Q: What is the target?

A: It is a protein from Alienimonas containing a histidine kinase dimerisation/phosphoacceptor domain, and the sequence may cover just that domain. Our binder, a nanobody, addresses a mostly helical site.

Q: Here are the starting sequences, each numbered sequentially rather than by an antibody scheme.

Target: MSLPPASPDPDRLRQLGHDVKTYLGIVTMGLELLPALRDDPAQFDAMLAEIRSEGIAPLRELVAELAGDAAA

Nanobody: QVQLVESGGGSVQAGGSLRLSCAASGVTSGLRLVGWFRQAPGKQREFVAAIFQRPENTYYADSVKGRFTITRDNAKNTMYLQMDSLKPEDTAVYYCNAIPGGEFGPENEYWGQGTQVTVSS

How should I read the results?

A: All structures and outcomes here are a model's predictions, plausible but untested. Each round edits the template, the best nanobody so far.

Q: What do R32Q, P106D and N108T do? Arg32 packs against target Ile26 and pairs with Glu54, while CDR3's Pro106 grazes Lys21 and Asn108 touches Lys21 and Gly25.

A: The prediction is level, so the template stays. Asp106 gains a salt bridge to target Lys21, perhaps offsetting the one lost with Arg32.

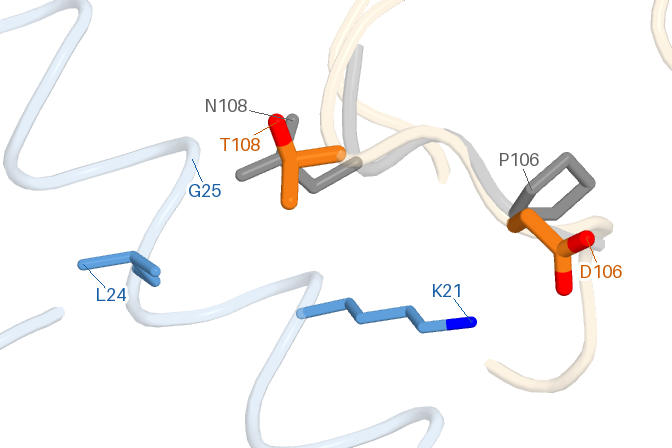
N108T and P106D near target Lys21 and Gly25, with old side chains gray, new ones orange and target residues blue. In every panel, a dashed line is a polar contact in that particular model; some don't hold up in repeat predictions, and the text doesn't count them.

Q: And F52K with Y59V, in CDR2? Phe52 rests on target Met47 and Glu50. Tyr59 covers Gln43, Ala46 and Met47, hydrogen-bonding to Glu50 and Ala46's backbone.

A: The variant is far less likely to bind, by the model, and has no reliable pose. Losing both rings plausibly uncovers target Met47.

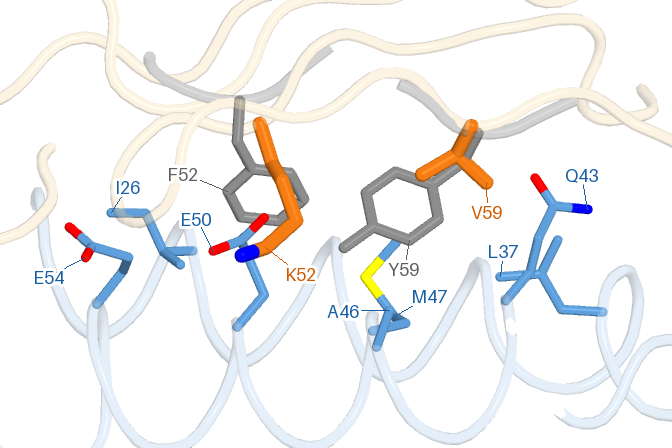
Y59V and F52K, overlaid on the template's pose, near target Met47 and Glu50.

Q: What about P100S, G105A and N108S? The backbones of Pro100 and Gly105 bond to target Thr22 and Lys21 respectively, and Asn108 touches Lys21 and Gly25.

A: Predicted binding holds steady. Ser100 keeps its backbone bond, and new bonds from Ser108 to the target's backbone may compensate for those lost nearby.

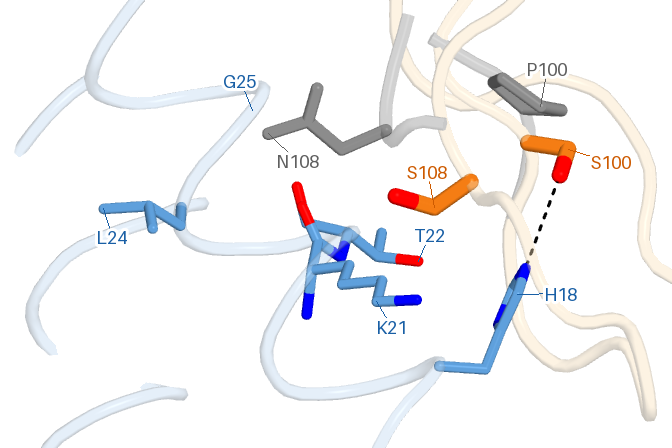
N108S and P100S near target Lys21 and Thr22.

Q: A50I, N97I and F104Y? Ala50 grazes target Leu33, Asn97 lies against Met29, and Phe104 against His18.

A: The prediction hardly moves. Ile50 packs on target Leu33 and Tyr104 keeps His18, but Ile97 only brushes Met29, so the changes may cancel.

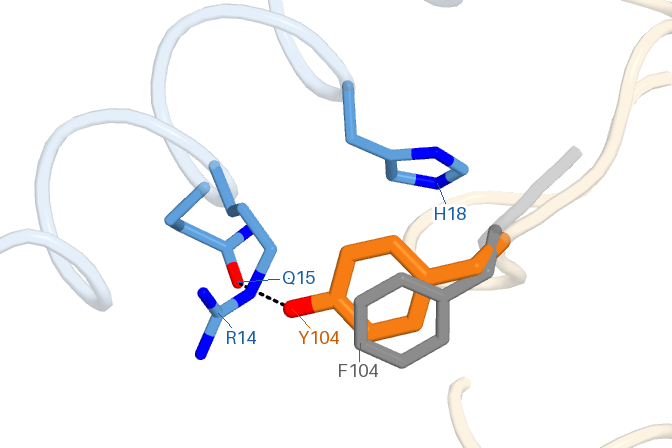
F104Y near target His18.

Q: How do P55V, Y59V and G105R fare? Pro55 skims target Glu50, Tyr59 bonds to it, and Gly105's backbone bonds to Lys21.

A: They bring a large predicted loss, with no dependable pose. Suspicion falls on Y59V, shared with round two, since valine lacks tyrosine's reach and hydroxyl.

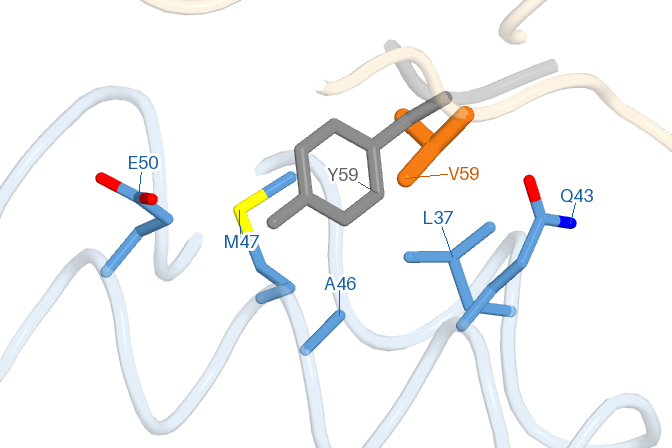
Y59V near target Ala46, Met47 and Glu50.

Q: T58S, Y59I and G102F? Thr58 grazes target Gln43, Tyr59 spans Gln43 to Glu50, and Gly102's backbone bonds to Thr22.

A: This comes out far behind in the prediction, its placement uncertain. Hydrophobic bulk alone may not replace Tyr59, though the other edits could contribute.

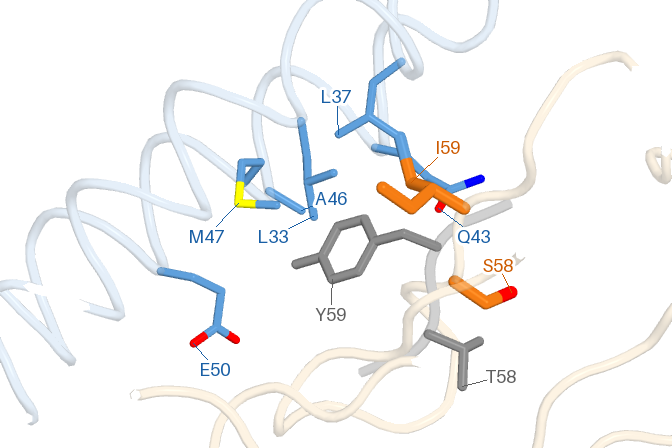
Y59I and T58S near target Gln43 and Met47.

Q: What of R54K, I99F and P106I? Arg54 brushes target Glu50 and Glu54, Ile99 sits on Thr22, Gly25 and Ile26, and Pro106 grazes Lys21.

A: The model sees little difference. Phe99 packs on target Met29 instead, apparently trading one hydrophobic contact for another.

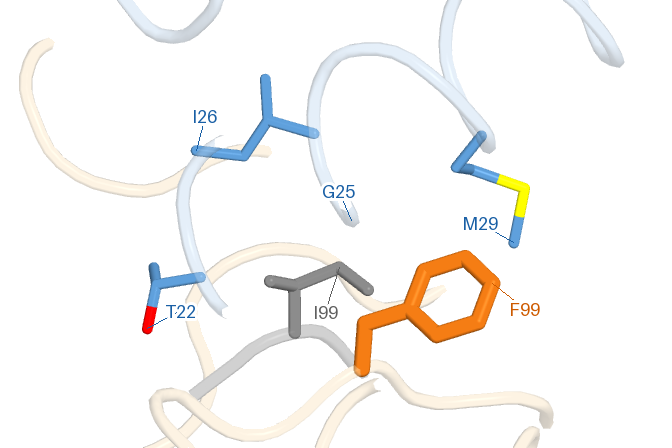
I99F near target Ile26 and Met29.

Q: And I99L with G102A? Both original residues meet target Thr22, Ile99 by packing and Gly102 through its backbone.

A: It is a predicted tie. Leu99 lies on target Gly25 and Met29, and CDR3 sheds backbone bonds, suggesting these are individually dispensable.

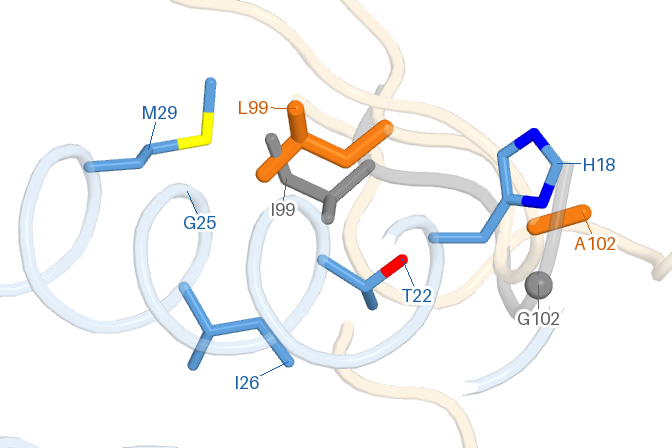
I99L and G102A near target Thr22, Gly25 and Met29.

Q: P100N, F104N and G105Y? These alter CDR3's backbone bonds to target Thr22 and Lys21 and its ring against His18.

A: Binding is predicted to stay similar. Asn104 has no stable contact, but Tyr105's backbone bonds to target His18 and framework Asp62 bonds to Ala36 and Asp39, possibly compensating.

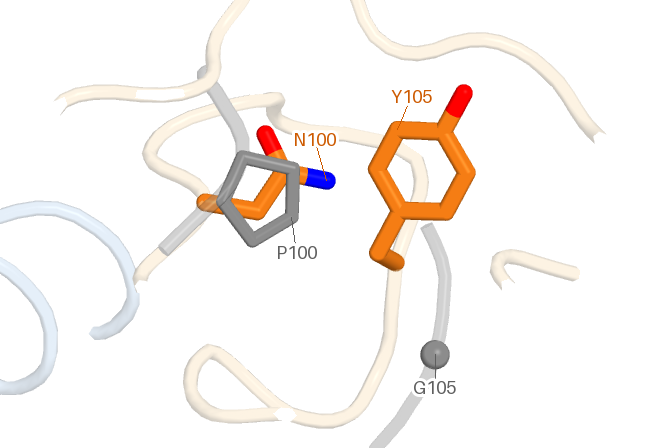
G105Y and P100N, with the old binder overlaid on the new pose.

Q: What happens with Y59S and F104L? Tyr59 packs on target Met47 and bonds to Glu50, and Phe104 leans on His18.

A: The pair is predicted to destabilize the complex greatly, leaving no trustworthy pose. Position 104 has tolerated losing its ring, so the likelier cause is serine, too short to stand in for Tyr59.

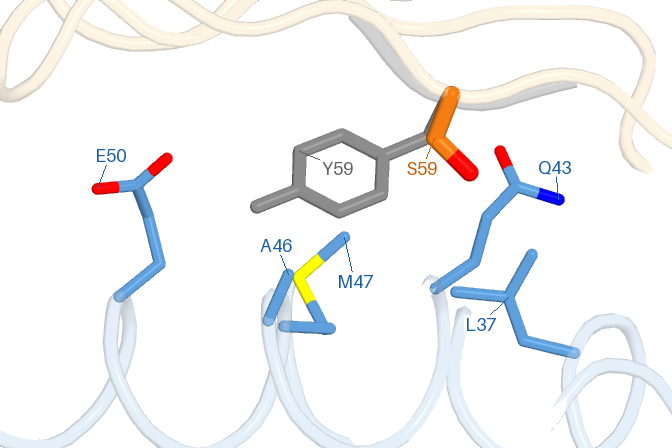
Y59S, overlaid on the template's pose, near target Met47 and Glu50.

Q: F52R, P100S and G105S? Phe52 covers target Met47 and Glu50, while the others make backbone bonds to Thr22 and Lys21.

A: Predicted binding is far weaker, and the pose unresolved. P100S was tolerated earlier, which points toward F52R. Despite nearby glutamates, a positive charge seems a poor substitute for a ring against methionine.

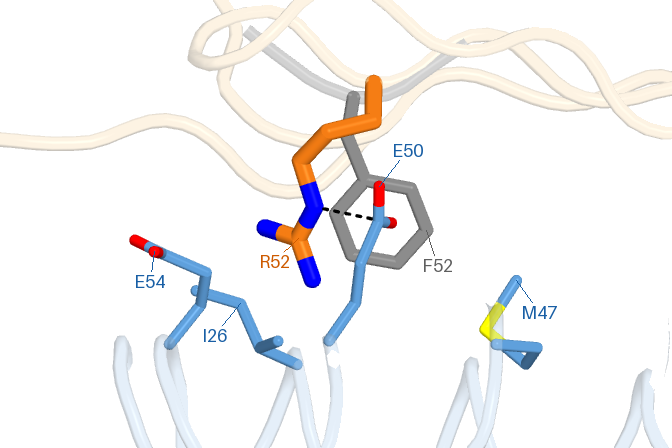
F52R near target Met47, Glu50 and Glu54.

Q: G101D and P106D? Gly101 only skims target Thr22, and Pro106 Lys21.

A: The prediction is essentially unchanged. Both aspartates stay peripheral, and Asp106 forms no salt bridge this time, so that pairing looks unreliable.

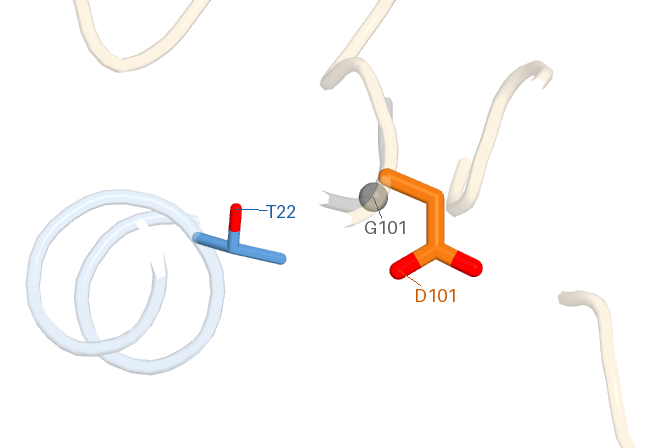
G101D near target Thr22.

Q: How about F104A, G105D and N108T? Phe104 contacts target His18, and Gly105 and Asn108 contact Lys21.

A: They draw level in the prediction. Ala104 loses contact and the others barely reach the target, suggesting this stretch contributes little.

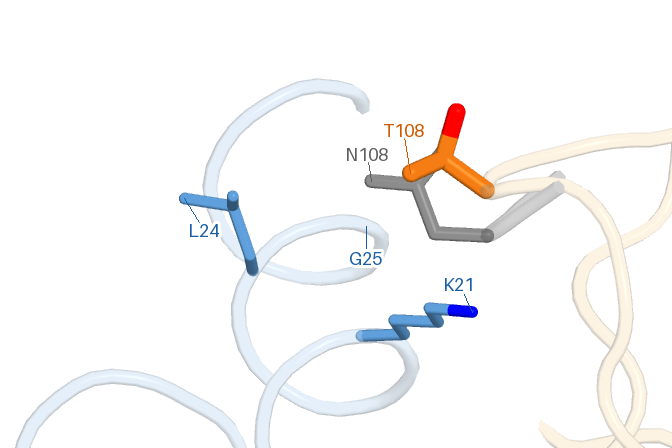
N108T near target Lys21 and Gly25.

Q: Y59V, F104T and P106T? Tyr59 lies across target Ala46 and Met47, Phe104 meets His18, and Pro106 brushes Lys21.

A: The predicted loss is large, with no credible pose. Every variant lacking Tyr59 has behaved this way, though none changes it alone.

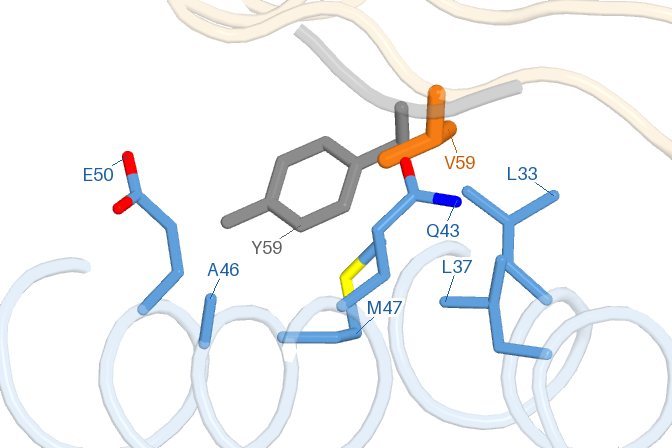
Y59V near target Ala46, Met47 and Glu50.

Q: T58Y and P100Q? Thr58 grazes target Gln43, and Pro100's backbone bonds to Thr22.

A: The model finds neither gain nor loss. Both new residues touch only lightly, and added framework bonds from Asp62 may balance thinner CDR3 packing.

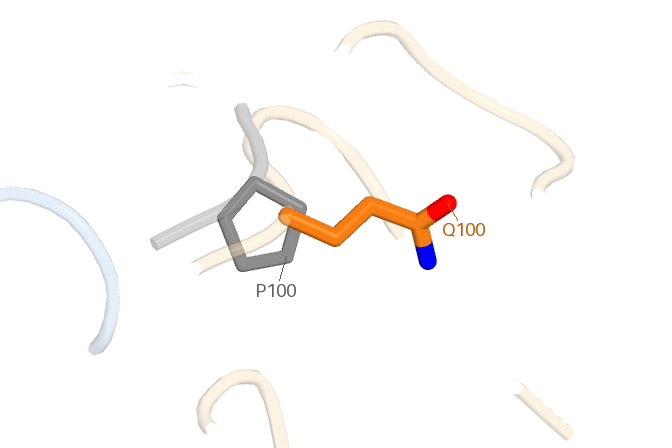
P100Q in the binder's CDR3.

Q: P100R, G102H and E103N? The old backbones bond to target Thr22, or to His18 in Glu103's case.

A: This variant is predicted to bind more weakly. His102 and Asn103 make no lasting contact, and binder Phe104 and Gly105 lose their hold on the target. CDR3 may tolerate local losses better than such broad loosening.

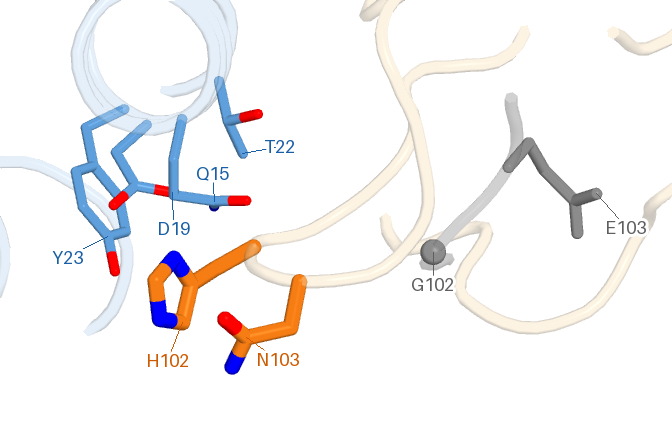
G102H and E103N near target Asp19 and Thr22, with the old binder overlaid on the new pose.

Q: What about P55T and P100I? Pro55 skims target Glu50, and Pro100 bonds to Thr22 through its backbone.

A: Together they come out far ahead in the prediction and become the template. Thr55 hydrogen-bonds to target Glu50 and packs on Glu54, which now forms a salt bridge with binder Arg54 instead of Arg32. Ile100 merely grazes Thr22, so threonine's hydroxyl and a better-seated CDR2 are the likelier explanation, though neither edit is tested alone.

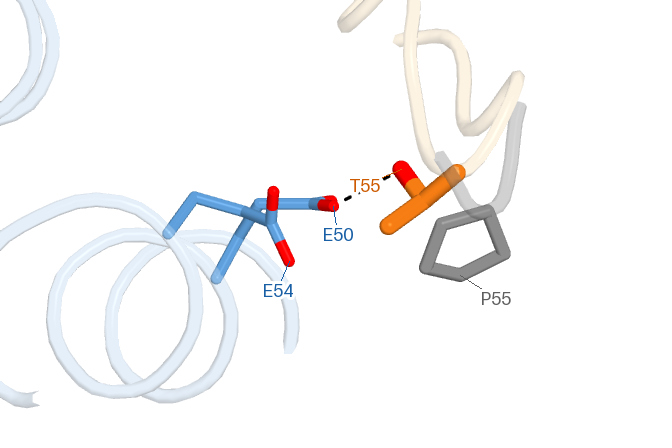
P55T near target Glu50 and Glu54.

Q: On that template, G101A and G102Q? Both glycines brush target Thr22, and Gly102 also His18.

A: Predicted binding is about the same, so neither is kept. The contacts remain light, suggesting the added side chains find little to hold.

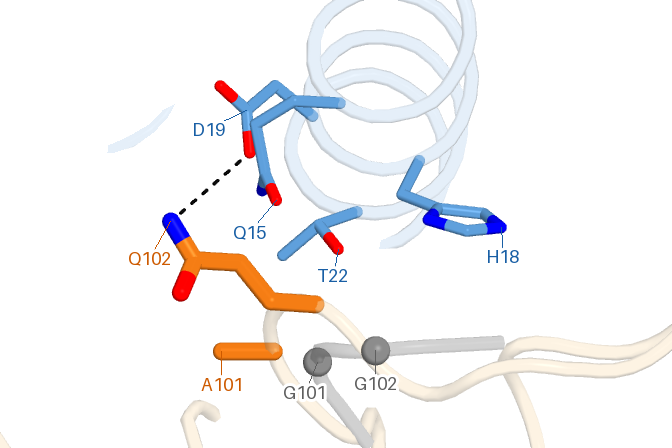
G102Q and G101A near target His18 and Thr22.

Q: R32P, G102D and E109N? Arg32, in CDR1, now packs on target Thr22. Gly102 brushes His18 and Thr22, and Glu109 grazes Met29.

A: The variant is predicted to bind more tightly and becomes the template. Pro32 keeps the Thr22 contact, Asp102's backbone bonds to target Lys21, and Asn109 stays marginal. Binder Leu33 gains target Ile26, while Ile100 and Gly101 engage His18. The loops may settle better, but no single edit can be credited.

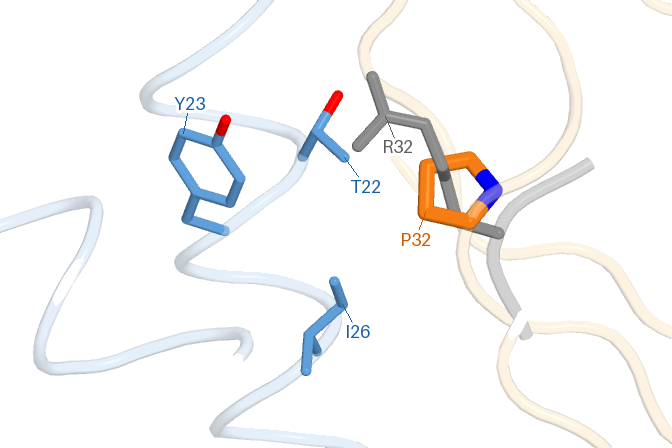
R32P near target Thr22 and Ile26.

Q: Which design is best overall?

A: This last template, carrying R32P, P55T, P100I, G102D and E109N. By the model it is far more likely to bind than the start, with a confidently predicted interface.

Final nanobody: QVQLVESGGGSVQAGGSLRLSCAASGVTSGLPLVGWFRQAPGKQREFVAAIFQRTENTYYADSVKGRFTITRDNAKNTMYLQMDSLKPEDTAVYYCNAIIGDEFGPENNYWGQGTQVTVSS

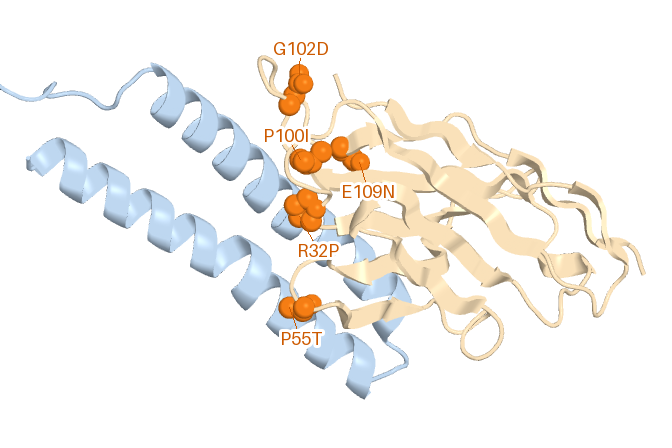
The final complex, with the target pale blue, the binder pale orange and changed side chains as orange spheres.

Q: What does this target want from a binder?

A: The predictions chiefly favor CDR2 aromatics, Phe52 and Tyr59, over target Met47, with Tyr59, Thr55 and Asn57 hydrogen-bonding to target Glu50 and Arg54 pairing with Glu54.

Hydrophobic binder residues Leu33, Phe37, Phe47 and Ile99 cover the target's Ile26, Met29, Leu33 and Ala36, and framework Lys65 pairs with target Asp40. Of these, only position 99 was varied, accepting leucine or phenylalanine. CDR3 holds target His18, Lys21 and Thr22 largely through its backbone and tolerates many side chains.

The predictions argue against small or aliphatic residues at 59, positive charges at 52, and combined edits that loosen much of CDR3 at once.